Substitutions in a nanobody designed against YtrA

The target is YtrA, a helix-turn-helix transcriptional repressor from Thermotogota, and the sequence used may cover just one domain. Its site is mostly helical and mixes acidic and basic side chains with a few greasy ones.

Target sequence: MWLDIDMRSPVPIYDQIKRGVREEIIKGKLKEGDTLPSIREMASQIRVNPNTVARAYRELEMEGTIMARQGLGYIVVSDGEKVRDSMFDTLSEELKEPILRLKKSGISLDKLLEVIENIWKYQS

Starting nanobody: QVQLQESGGGLVQAGGSLRLSCAASGNIGILNSVGWYRQAPGKEREFVAGIKRTSPNYADSVKGRFTISRDNAKNTVYLQMNSLKPEDTAVYYCAALDYAEKQTYWGQGTQVTVSS

Every structure and change in binding described here is a computational prediction, not an observation. Residues are numbered sequentially along each chain, not by an antibody scheme. All substitutions are in the binder, and each mutant is built on the running best and compared with it.

What does changing Leu31 to Ile and Asn57 to Gln do to binding? Leu31, in CDR1, rests against target Asp89 and Glu93. Asn57, in CDR2, hydrogen-bonds to the backbone of target Glu61 and lies against Gly64. The pair is predicted to impair binding. No reliable pose emerges, so either the altered branching or the longer amide could be responsible.

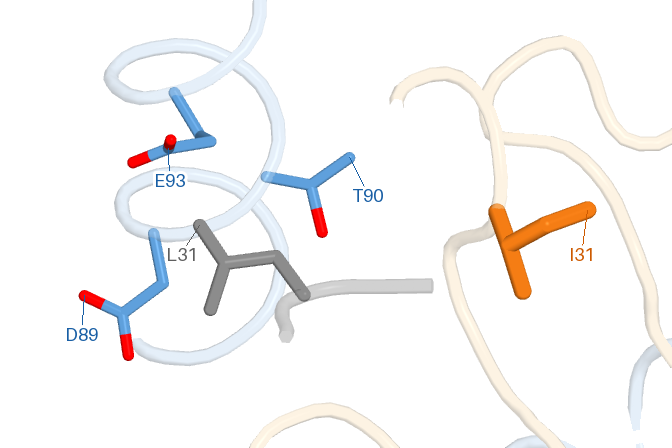
Leu31 to Ile, laid onto the earlier pose near target Asp89, Thr90 and Glu93, with the old side chain gray, the new one orange and target residues blue. In every panel, a dashed line is a polar contact in that particular model; only those that persist from model to model count as bonds in the text.

Do Lys52 to Ile and Tyr99 to Ser make this a weaker binder? Lys52, in CDR2, hydrogen-bonds to target Ser86 and Thr90. Tyr99, in CDR3, hydrogen-bonds to target Glu63 and leans on it and Thr90. Yes, the prediction is a weaker binder, with an uncertain placement. Isoleucine's side chain cannot hydrogen-bond and serine lacks tyrosine's reach, so both may contribute.

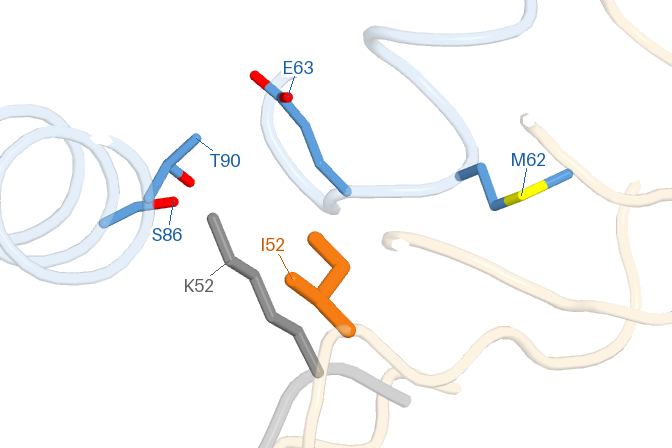
Lys52 to Ile, with target Met62, Glu63, Ser86 and Thr90.

Would swapping the running best for the Val34 to Gln mutant improve it? Val34, in CDR1, only grazes target Met62. No, this is a predicted setback, and the complex is poorly defined. So faint a contact explains little, though a polar side chain here may disturb the nanobody's own packing.

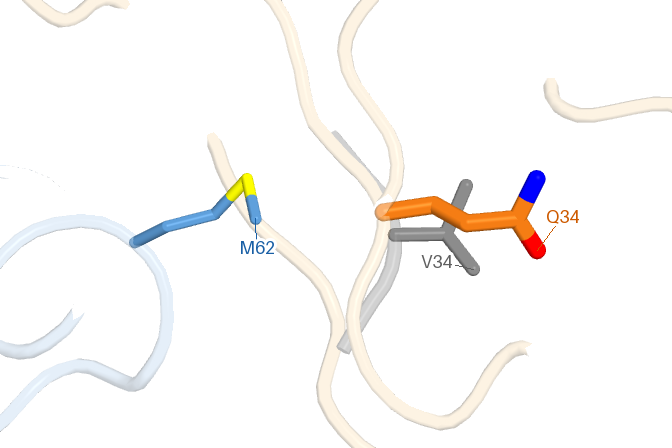
Val34 to Gln, with target Met62.

Plainly put, does Gly35 to Tyr help or harm? Gly35, also in CDR1, just brushes target Met62. It harms predicted binding, and no dependable pose is found. A large ring may crowd the space that glycine leaves for the methionine.

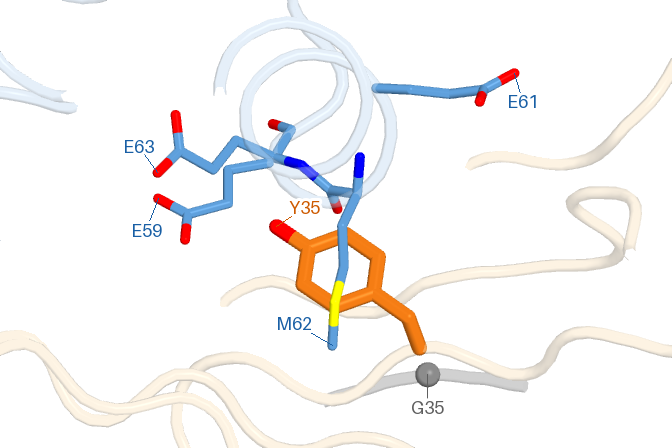
Gly35 to Tyr, laid onto the earlier pose near target Glu59, Glu61, Met62 and Glu63.

How do Leu31 to Val and Ser33 to Asp change binding? Leu31 lies against target Asp89 and Glu93, while Ser33, in the same loop, skims target Met62 and Glu63. They erode computed binding and leave the pose in doubt. Aspartate could repel target Glu63, but the shorter valine may share the blame.

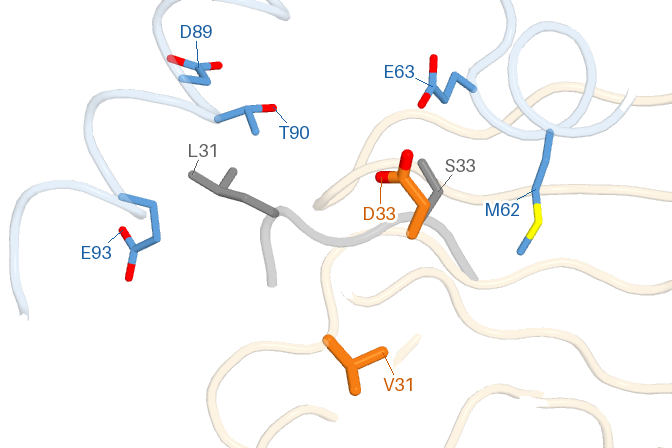
Leu31 to Val and Ser33 to Asp, laid onto the earlier pose near target Met62, Glu63, Asp89 and Glu93.

What do Arg53 to Tyr and Tyr58 to Ala, both in CDR2, do to binding? Arg53 forms a salt bridge with target Asp89, and the binder's Tyr58 scarcely meets target Met67. They are expected to impair it, and the binder finds no settled position. Losing the charge pair is a plausible cause, although removing the ring at 58 may also matter.

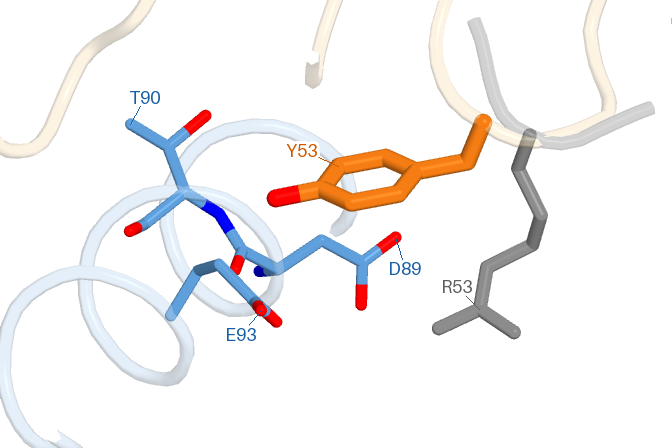
Arg53 to Tyr, with target Asp89, Thr90 and Glu93.

Might Leu97 to Tyr weaken the binder? Leu97, in CDR3, nestles against target Glu59, Met62 and Glu63. Yes, it is modelled as weaker, without a trustworthy pose. This spot probably suits a compact aliphatic side chain better than a long, rigid ring.

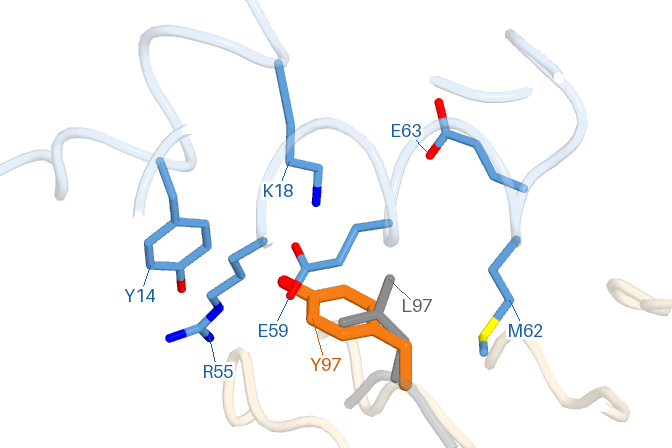
Leu97 to Tyr, with target Glu59, Met62 and Glu63.

Would Lys102 to Val improve on the running best? Lys102, in CDR3, hydrogen-bonds through its backbone to target Arg55, and its positive charge sits near target Arg19. No, the prediction is a setback, with the placement unresolved. Removing the like charge is apparently not enough, and a short, branched side chain may fit poorly here.

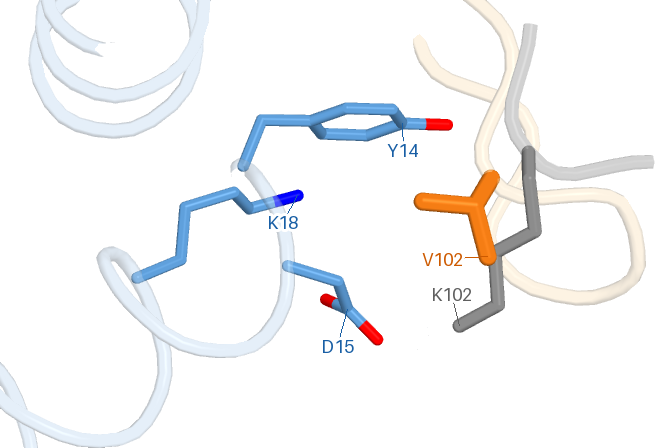
Lys102 to Val, with target Tyr14, Asp15 and Lys18.

Do Lys52 to Gln and Lys102 to His help or harm? Lys52 hydrogen-bonds to target Ser86 and Thr90, and Lys102 bonds through its backbone to target Arg55 while sitting near Arg19. They help predicted binding by a large margin, and this mutant becomes the running best.

Gln52 keeps the hydrogen bonds and adds packing against target Ser86 and Asp89. His102 keeps the backbone bond, settles against target Pro12 and Tyr14, and hydrogen-bonds to that tyrosine. Elsewhere, binder Asn32 meets target Glu93, while binder Ala95 leaves target Met62 and binder Leu97 leaves target Glu63. Histidine probably eases repulsion while offering a polar ring that fits, but the credit cannot be divided between the substitutions.

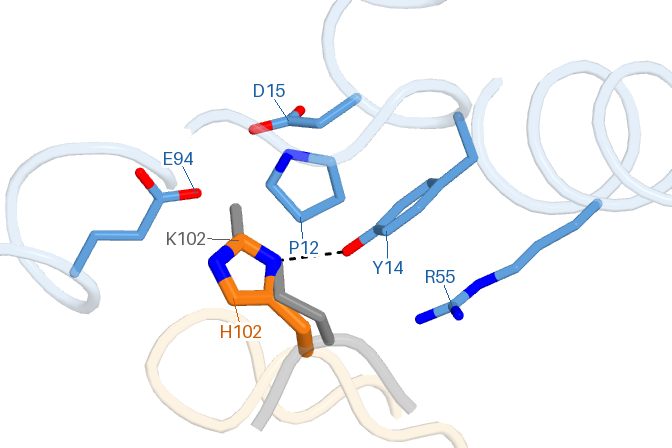
Lys102 to His, with target Pro12, Tyr14, Asp15 and Arg55.

How do Leu97 to Ile and Tyr99 to Phe change binding? Leu97 now rests on target Glu59 and Met62. Tyr99 hydrogen-bonds to target Glu63 and lies against it, Thr90 and Glu93. They erode predicted binding sharply. Ile97 keeps leucine's contacts, but Phe99 retains only target Thr90. Binder residues 31, 32 and 52 also lose some packing, which outweighs or accompanies gains such as a hydrogen bond from binder Thr104 to target Glu59. The missing hydroxyl is the likelier cause, since it probably anchors the ring among the glutamates.

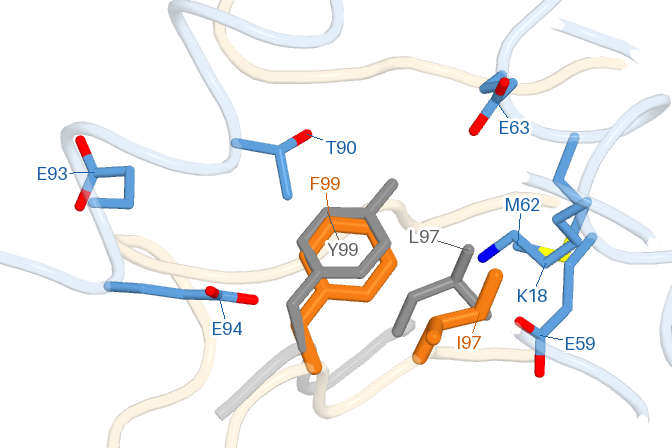
Leu97 to Ile and Tyr99 to Phe, with target Glu59, Met62, Glu63, Thr90 and Glu93.

What do Leu31 to Gln and Asn32 to Tyr do to binding? Both original CDR1 residues touch target Glu93, and Leu31 also reaches target Asp89. They greatly impair computed binding. Neither new side chain holds a lasting contact. Binder Gln52 shifts toward target Glu63, losing its bond to Thr90 and its packing on Ser86 and Asp89. The changed loop seems to unsettle its neighbour as well.

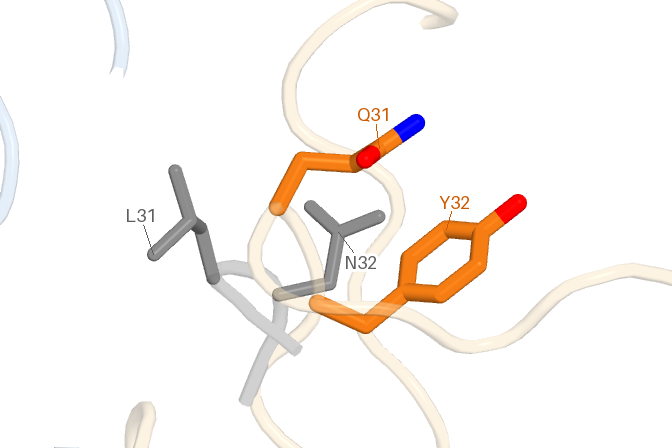
Leu31 to Gln and Asn32 to Tyr, with the old binder laid onto the new pose and no target residue drawn.

Is the binder any weaker with Gly29 to Ser and Gly35 to Leu? These CDR1 glycines make only glancing contact, with target Glu93 and Met62 respectively. Yes, it is predicted to be much weaker, and no convincing pose appears. Leucine may crowd position 35 as tyrosine seemed to, though serine could also restrict the loop.

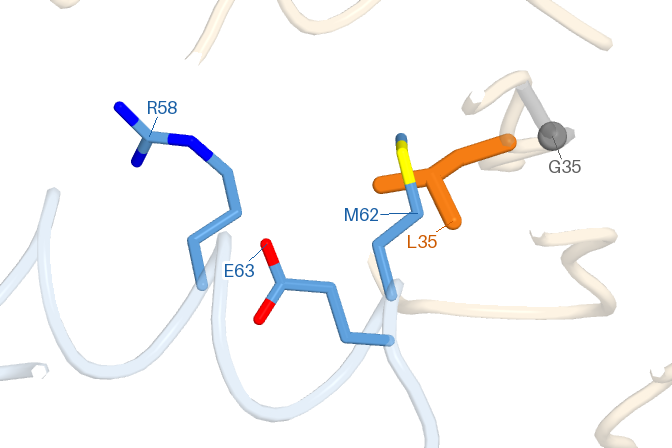
Gly35 to Leu, laid onto the earlier pose near target Arg58, Met62 and Glu63.

Would trading the running best for a mutant with Ala59 to Leu and His102 to Tyr be an improvement? Ala59, in CDR2, hardly reaches target Met67. His102 sits against target Pro12 and Tyr14 and hydrogen-bonds to Tyr14 and, by its backbone, Arg55. No, it is a large predicted setback, with no clear placement. Tyrosine may be too long for histidine's niche, but the extra bulk at 59 cannot be ruled out.

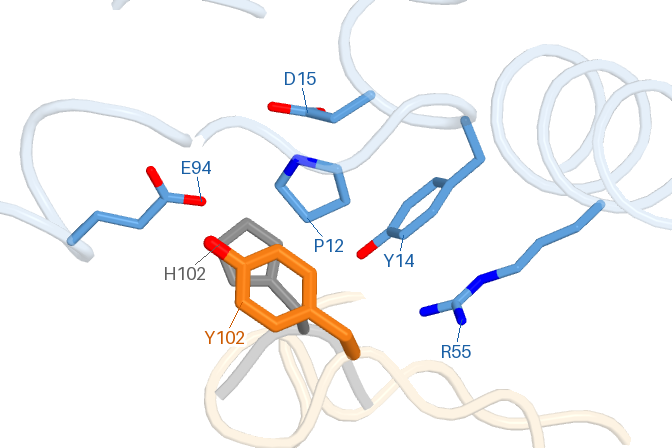
His102 to Tyr, with target Pro12, Tyr14, Asp15 and Arg55.

Do Asn57 to Tyr and Leu97 to His help or harm? Asn57 bonds to the backbone of target Glu61 beside Gly64, and Leu97 covers target Glu59 and Met62. They harm modelled binding badly, and the pose is unreliable. Each puts a ring where a compact side chain fitted, so either could be at fault.

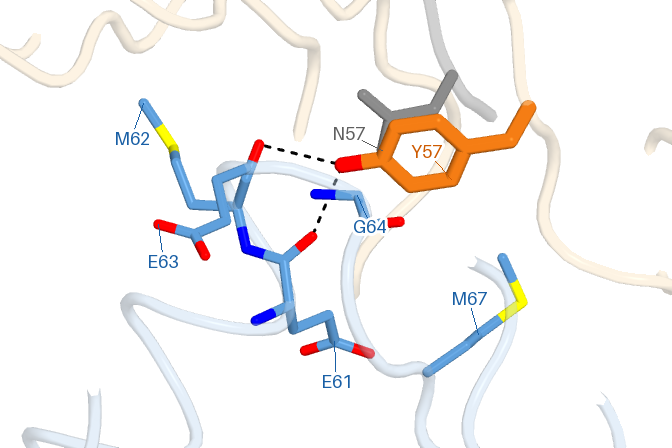
Asn57 to Tyr, with target Glu61, Met62, Gly64 and Met67.

Briefly, how does Tyr99 to Ser alone change binding? The tyrosine spans target Glu63, Thr90 and Glu93, hydrogen-bonding to Glu63. It erodes predicted binding severely, leaving no credible pose. Serine has a hydroxyl too, but presumably cannot carry it far enough or replace the ring's packing.

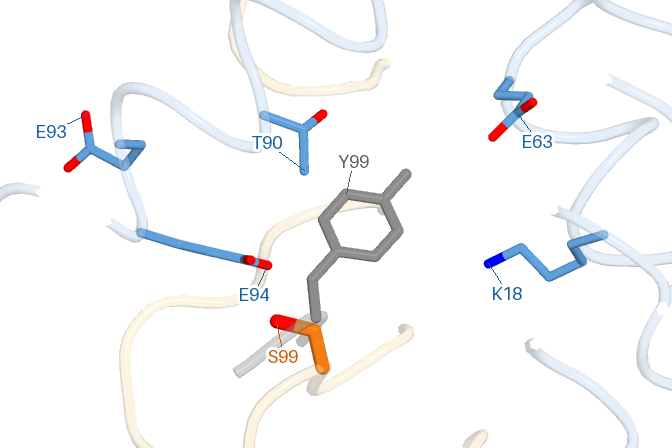
Tyr99 to Ser, with target Glu63, Thr90, Glu93 and Glu94.

What do Val34 to Gly and Tyr99 to Arg do to binding? Val34 sits at the fringe of target Met62, and Tyr99 bridges target Glu63, Thr90 and Glu93. They are predicted to impair it heavily, and the arrangement of the complex is uncertain. Arginine might suit the glutamates in charge yet miss tyrosine's shape, while glycine may loosen the nanobody's core.

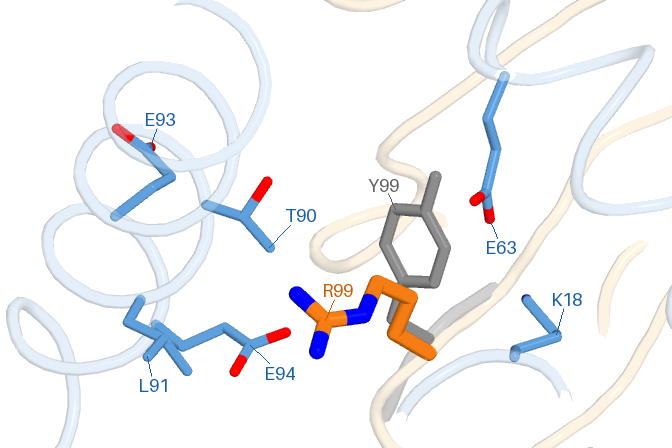
Tyr99 to Arg, with target Glu63, Thr90, Glu93 and Glu94.

Does Ser33 to Thr make for a weaker binder? In the running best, Ser33 rests against target Met62. No, it is predicted to be stronger, and this mutant becomes the running best, keeping Gln52 and His102. Thr33 stays on the methionine, where its added methyl group probably fits more snugly. Binder Gln52 gains contact with target Glu63 and a bond to the Ser86 backbone, and binder Arg53 packs against target Asp89. Binder Leu31 lets go of target Asp89 and Glu93, so those contacts appear dispensable.

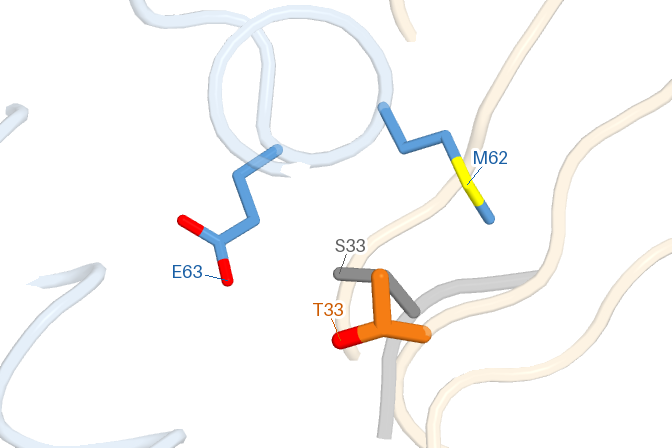
Ser33 to Thr, with target Met62 and Glu63.

Would Leu97 to Ile by itself improve on the running best? Leu97 lies against target Glu59 and Met62. No, the prediction is a lateral change, and leucine stays. Isoleucine makes the same contacts, suggesting that either aliphatic shape fits. This also points to Tyr99 to Phe as the cause of the earlier paired loss, although that mutant still had Ser33.

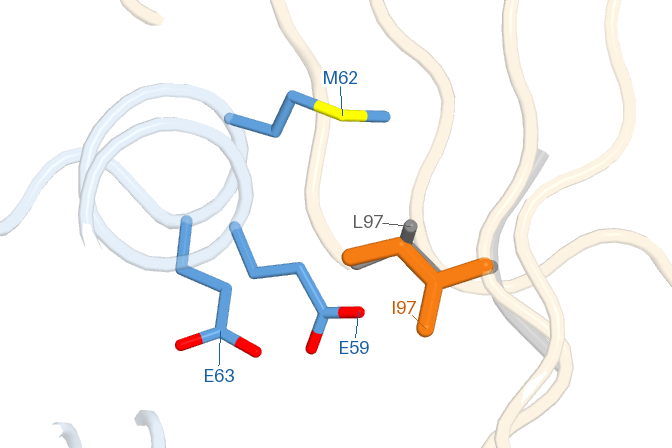
Leu97 to Ile, with target Glu59, Met62 and Glu63.

Which design is best overall? It carries Ser33 to Thr, Lys52 to Gln and Lys102 to His. Its predicted binding is far better than the starting design's, though the modelled interface is only moderately certain.

Final nanobody: QVQLQESGGGLVQAGGSLRLSCAASGNIGILNTVGWYRQAPGKEREFVAGIQRTSPNYADSVKGRFTISRDNAKNTVYLQMNSLKPEDTAVYYCAALDYAEHQTYWGQGTQVTVSS

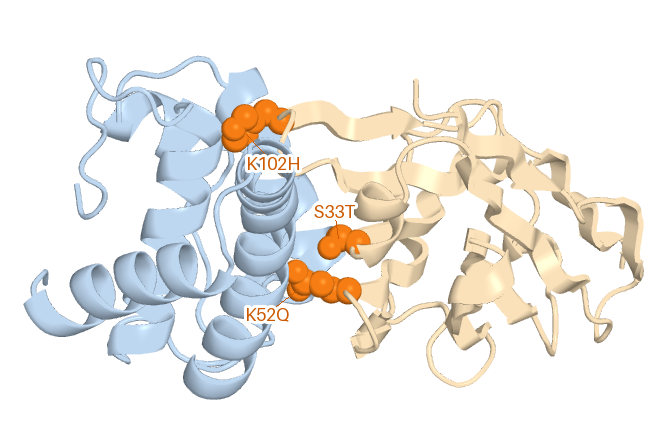
The whole final complex, with the target pale blue, the binder pale orange and the side chains that differ from the start as orange spheres.

What does this target want from a binder? Around target Met62, the predictions favor close, compact packing: threonine at binder position 33, leucine or isoleucine at 97, and glycine left at 35. The binder's framework residues Tyr37, Phe47 and Trp106 cover the same helix around target Arg58, Glu61 and Met62, though none was varied.

Among target Glu63, Thr90, Glu93 and Glu94, the predictions favor tyrosine at binder position 99, apparently for both its ring and its hydroxyl. They also favor, as a pair, glutamine at 52 bonding to target Ser86 and Thr90 and histidine at 102 against target Pro12 and Tyr14. Binder Arg53 with target Asp89, Asn57 with the target backbone and Asn32 with target Glu93 look worth keeping, although each was changed only alongside another residue.

The predictions disfavor bulk at binder position 35, rings at 97, valine at 102 and the replacements tried for Val34 and Tyr99. On weaker evidence from paired substitutions, they also argue against an acid at 33 and longer side chains at 57.